A surface that mixes exposed aromatic and aliphatic side chains with histidines and basic residues poses a double problem: a binder must cover the nonpolar patches without leaving nearby polar groups unpartnered. This site, made of helices and loops, belonged to a DUF1376 domain-containing protein from Rhizobium, and the binder was an antibody Fv. All structures and binding effects described here were computed, and however reasonable they seem, none was measured.

Target sequence: MKINVVDELSLSHLTAAEYGAYVRLKMHFWLHGCLPADDGCLARIASADPDEWAEIRPAVKALFRGEFRKAHG

Starting design: VH: QVQLEQSGAEVKKPGSSVKVSCKASGPTLSYASISWVRQAPGQGLEWMGRIAAILGVINYAQKFQGRVTFTADKSTATSYMELRSLKSEDTAVYYCARRDWFDDDEDTDVWGLGTTVTVSS VL: DIVMTQSPLSLPVIPGEPASISCRSSQSLLDSDGLNYLDWYLQKPGQSPQLLIYLASNRFSGVPDRFSGSGSGTDFTLTISRVEAEDVGVYYCLQYLQPYPFTFGGGTKLEIK

The prefixes H: and L: mark the antibody's heavy and light chains, each numbered sequentially, and unprefixed residues belong to the target. Each mutant was made from the best design so far and compared with it.

## Mutant 1

H:I54R + L:L35W gave a predicted loss and was dropped. H:I54 had touched A71, while L:L35 in CDR-L1 lay against C41, R44 and I45. No reliable complex emerged, so a poor fit of the added charge or the bulky indole remained conjecture.

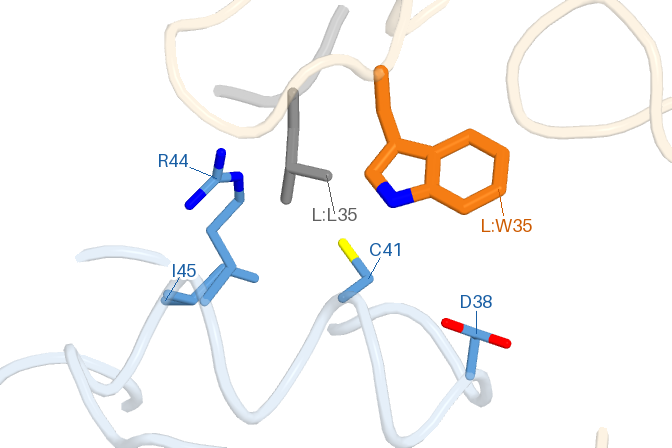
L:L35W near D38, C41, R44 and I45, with the old side chain gray, the new one orange and target residues blue. Each close-up shows one of several predicted models, with close polar atoms joined by dashes; the description keeps to bonds found in a majority of the models.

## Mutant 2

H:T28S + L:N58K scored below the starting design and was discarded. H:T28 had only grazed H72, and L:N58 had grazed D38 and C41. These marginal contacts did not explain the result, and the mutant could not be placed with confidence.

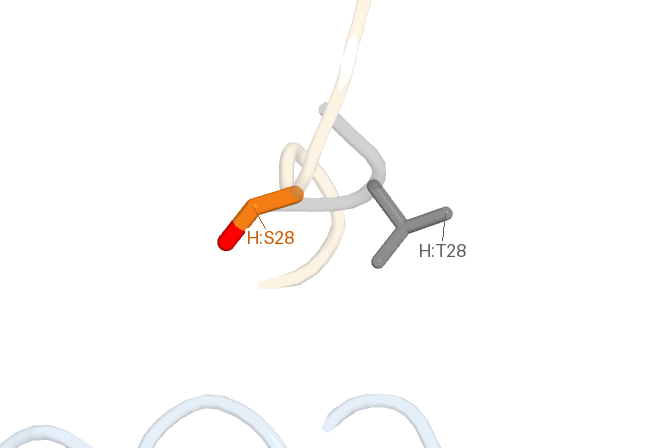
H:T28S laid onto the earlier complex, with no target residue close enough to draw.

## Mutant 3

H:V57A + H:F102Y was predicted to improve binding, and both substitutions were kept. The smaller H:A57 in CDR-H2 still met W30. In CDR-H3, H:Y102 gave up the phenylalanine's contact with R65 and merely brushed K61, while neighboring H:D103 gained a salt bridge to R65. That charge pairing may have supplied the benefit.

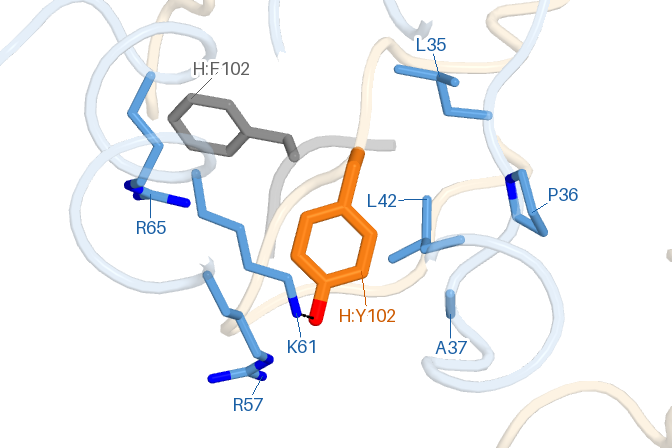
H:F102Y with target residues including A37, K61 and R65.

## Mutant 4

With H:W101Y + L:D33N the modelled interaction got stronger, and the pair was carried forward. The tryptophan had rested on L35 and F64, whereas the tyrosine met L35, A37 and K61, suggesting that a smaller ring sufficed. L:N33 shed a negative charge but preserved the backbone hydrogen bond to R44.

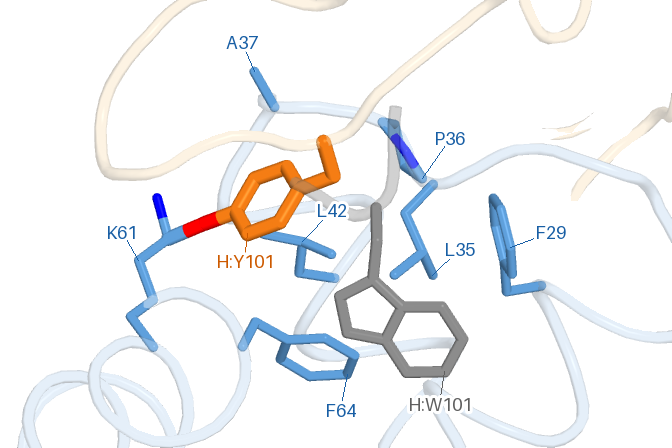
H:W101Y among L35, A37, K61 and F64.

## Mutant 5

Predicted affinity was lower for H:R99F + H:Y102K, which was set aside. H:R99 had lain against C34, but phenylalanine only skimmed G33 and C34. H:K102 traded a ring contact with F68 for backbone-to-backbone hydrogen bonding with L35 and A37. Meanwhile H:T28 lost F68 and H:D107 lost its bond to the A37 backbone, which perhaps outweighed the new bonding.

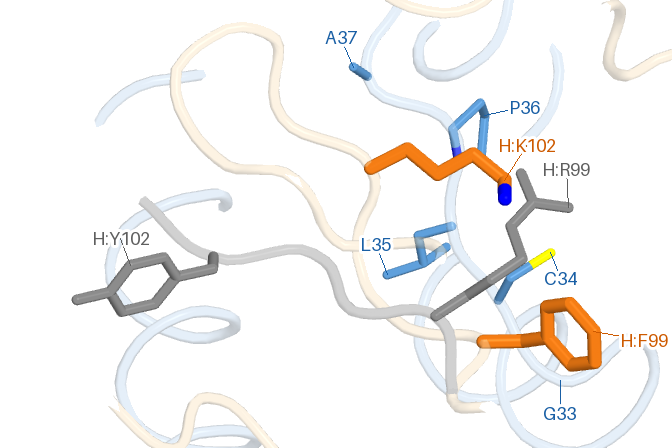
H:Y102K and H:R99F near G33, C34, L35 and A37, with the old binder laid onto the new complex.

## Mutant 6

H:S30I + L:P101Q brought a predicted gain and became the best design so far. In CDR-H1, serine had hardly reached A71, whereas the larger isoleucine settled against E67. Neither residue at L:101 made steady contact, but adjacent L:Y100 gained a hydrogen bond to W30 and a contact with L31, and H:Y31 reached K26. Some of the benefit may therefore have come from repositioned neighbors.

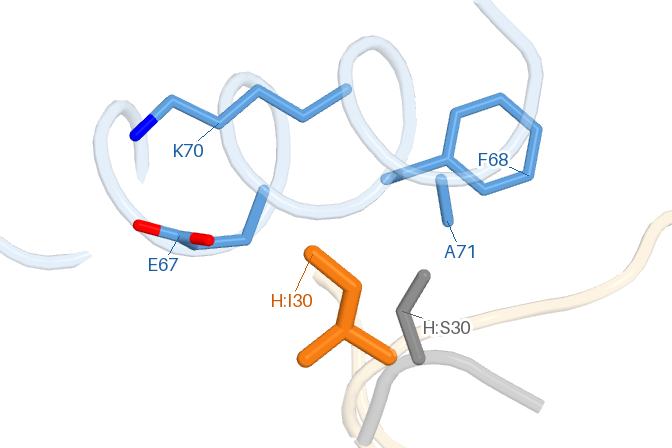
H:S30I beside E67, F68, K70 and A71.

## Mutant 7

H:A32Y + H:D107E was predicted to impair binding and was not kept. Tyrosine touched F29 as faintly as alanine had. The longer H:E107 stayed against A37 but lost the hydrogen bond to its backbone. Although H:D104 took over the R65 salt bridge from H:D103, H:Y31 parted from K26, so the added bulk apparently bought little.

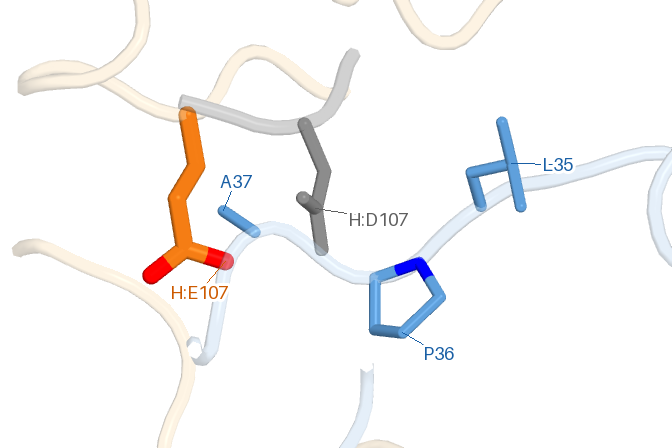
H:D107E next to L35, P36 and A37.

## Mutant 8

L:Y37F + L:L55H caused a large predicted loss and was abandoned. L:Y37 had hydrogen-bonded to H28 while lying against H28 and H32, and L:L55 had covered P36 and C41. Phenylalanine lacks the bonding hydroxyl, and histidine is more polar than leucine. Either could have mattered, but the modelled complex was too uncertain to tell.

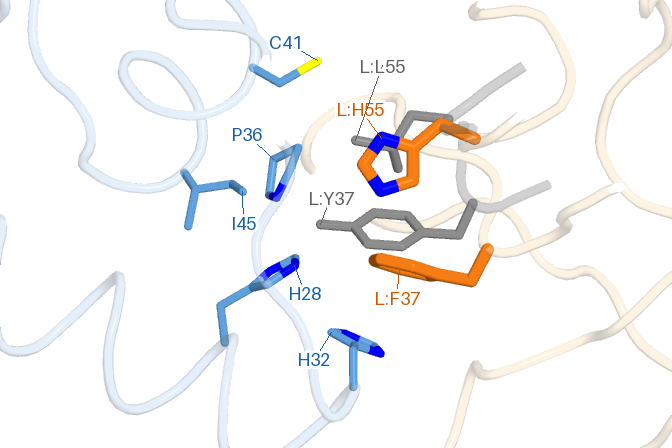
L:Y37F and L:L55H with H28, H32, P36 and C41.

## Mutant 9

H:Y101F + H:Y102H + H:D107E scored above the best design so far, and all three were retained. H:F101 kept the tyrosine's latest contacts, L35, L42 and F64, and added K61, in largely nonpolar surroundings suited to a plain ring. H:Y102 by then had no steady partner, whereas histidine lay against R65 and hydrogen-bonded to its backbone. H:E107 again forfeited the A37 hydrogen bond, and H:Y31 lost one to Y22. Having appeared in both a predicted loss and a predicted gain, H:D107E may simply have been tolerated.

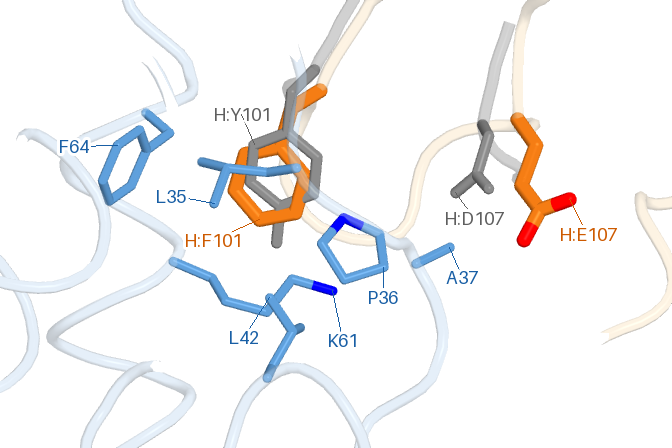
H:Y101F and H:D107E with L35, A37, L42, K61 and F64.

## Mutant 10

For H:A57R + L:Y37Q + L:Y100W, predicted affinity was far lower, and none was adopted. The substitutions put a long cation where alanine had met W30, removed the ring facing H28 and H32, and replaced the tyrosine bonded to W30. With no dependable binding arrangement, the damage could not be apportioned.

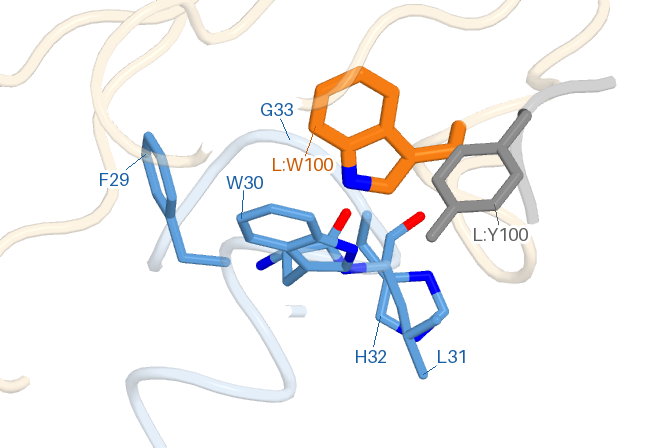
L:Y100W laid onto the earlier complex, near F29, W30, L31 and H32.

## Mutant 11

The modelled interaction got much weaker with H:G56F + H:D103E, so the pair was dropped. H:F56 grazed W30 just as glycine had. H:E103 kept R65 but lost K61, and H:P27 left E67. These modest changes hardly explained so large a loss, though CDR-H2 may have needed glycine's backbone freedom.

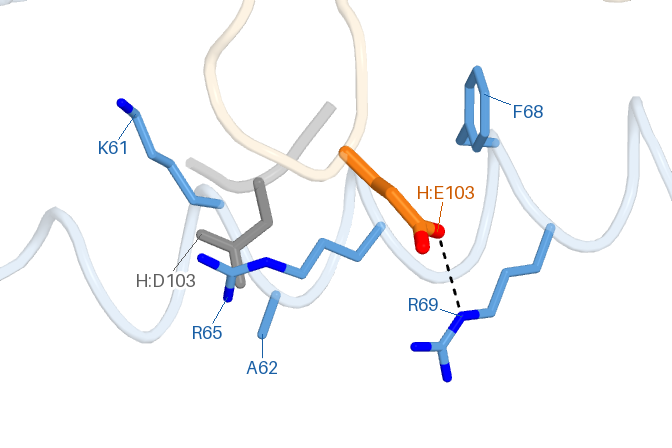
H:D103E near K61, R65 and F68.

## Mutant 12

H:T28V + L:Y37Q produced a predicted loss and went no further. Valine preserved both the packing and the backbone hydrogen bond with F68. Glutamine still touched H32 but lost all of the tyrosine's hold on H28, a plausible cause. New contacts with Y22 and R44 did not compensate, as H:S33 also left F29 and H:H102 left R65.

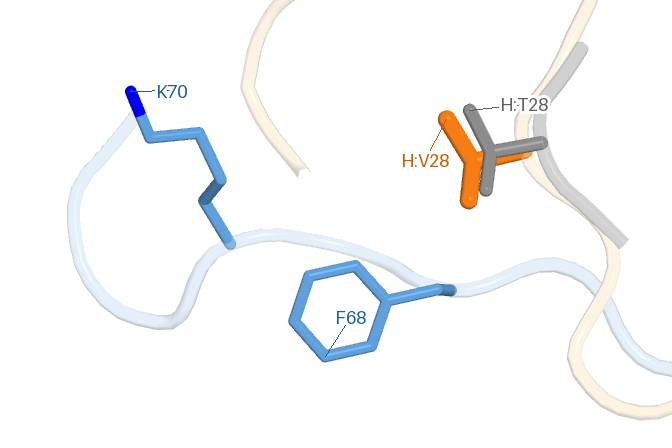
H:T28V beside F68 and K70.

## Mutant 13

H:I54N + L:Y100I scored below the best design so far and was discarded. H:I54 had come to rest on F68, but polar asparagine only brushed H72. L:I100 lost the tyrosine's hydrogen bond to W30 and its packing with W30 and L31. H:T28 and H:H102 lost their backbone partners too, suggesting a wider loosening.

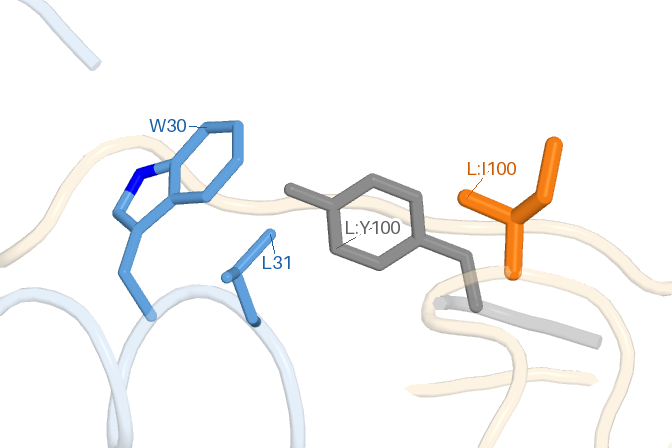
L:Y100I with W30 and L31.

## Mutant 14

H:S33V + H:R50I + H:G56T was predicted to impair binding severely and was rejected. H:R50 had hydrogen-bonded to the backbone of F29 and W30, which an isoleucine side chain cannot do, and H:I50 merely contacted G33. H:V33 kept F29 but lost G33, while H:T56 found no steady partner. The binder shifted, and H:P27 and H:T28 lost E67 and F68, possibly because the arginine had anchored it.

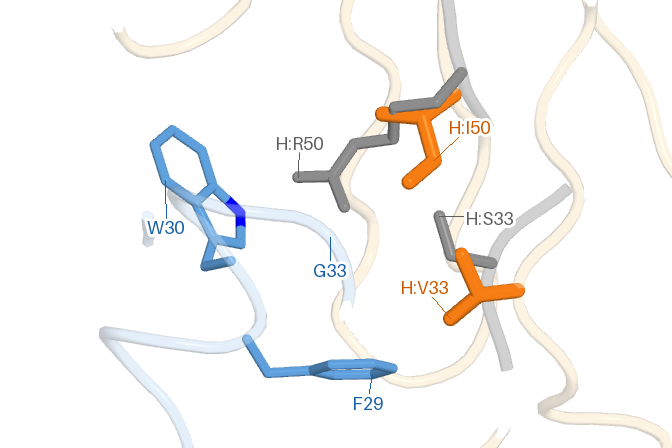
H:R50I and H:S33V near F29, W30 and G33.

## Mutant 15

Predicted affinity was lower with H:D103M + L:N58K, and neither was kept. Methionine exchanged R65 for W53 and F64, still touched K61, and made a backbone hydrogen bond to R57. L:K58 turned faint contacts with D38 and C41 into firm ones, including a salt bridge to D38, and H:D104 paired with R65. Yet CDR-H1 lost contacts along G66, E67 and F68, which may have cost more than these local gains returned.

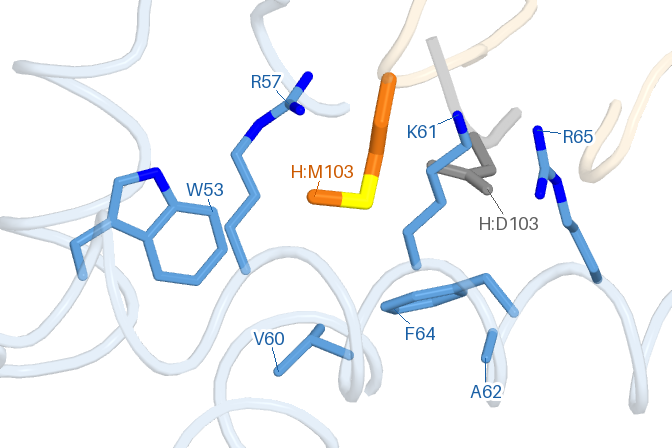
H:D103M among W53, R57, K61, F64 and R65.

## Mutant 16

H:L55V + L:Y96F led to a large predicted loss and was set aside. Valine kept F29 and added W30. L:F96 retained the backbone hydrogen bond to H32, but its packing moved from C34 to H32. Although H:S33 gained a bond to the G33 backbone, CDR-H1 again lost contacts from G66 to F68. Why such conservative changes cost so much was unclear.

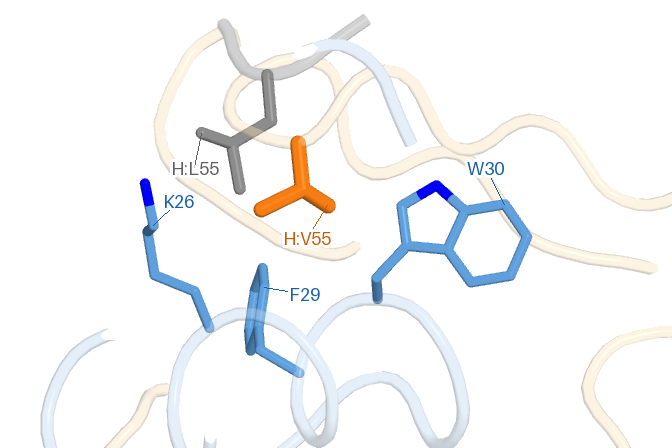
H:L55V near K26, F29 and W30.

## What the predictions favored

Mutant 9 was the best design overall, carrying H:S30I + H:V57A + H:W101F + H:F102H + H:D107E + L:D33N + L:P101Q. Its predicted binding was far better than that of the start, with moderate confidence in the interface.

Final design: VH: QVQLEQSGAEVKKPGSSVKVSCKASGPTLIYASISWVRQAPGQGLEWMGRIAAILGAINYAQKFQGRVTFTADKSTATSYMELRSLKSEDTAVYYCARRDFHDDDEETDVWGLGTTVTVSS VL: DIVMTQSPLSLPVIPGEPASISCRSSQSLLDSNGLNYLDWYLQKPGQSPQLLIYLASNRFSGVPDRFSGSGSGTDFTLTISRVEAEDVGVYYCLQYLQPYQFTFGGGTKLEIK

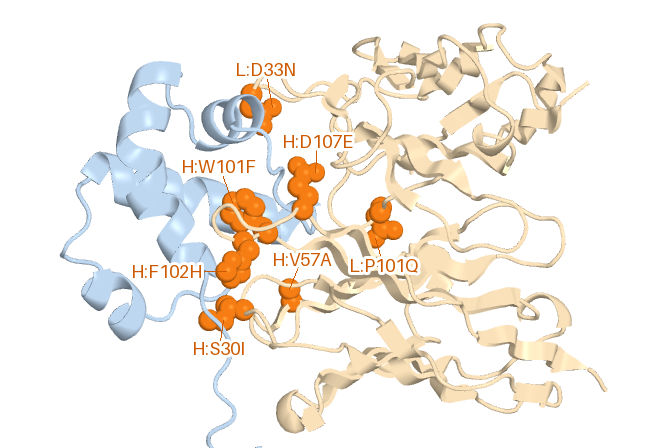
The whole final complex, with the target pale blue, the binder pale orange and side chains that differ from the start as orange spheres.

Because substitutions always came in groups, single-position preferences remained inferences. The predictions favored rings that also hydrogen-bond: tyrosine at L:37 for H28, tyrosine at L:100 for W30, and histidine at H:102 for the R65 backbone. They also favored arginine at H:50 for the backbone of F29 and W30, and aspartate at H:103 beside K61 and R65.

Nonpolar patches suited side chains of moderate size: phenylalanine at H:101 among L35, L42 and F64, isoleucine at H:54 against F68, and leucines at H:55 on F29, L:35 on I45 and L:55 on P36. Small residues were preferred near W30, with glycine at H:56 and alanine at H:57.

The predictions argued against replacing those tyrosines or H:R50, adding bulk at H:56, putting polar residues at H:54, and gaining local contacts at the expense of the CDR-H1 hold on G66, E67 and F68.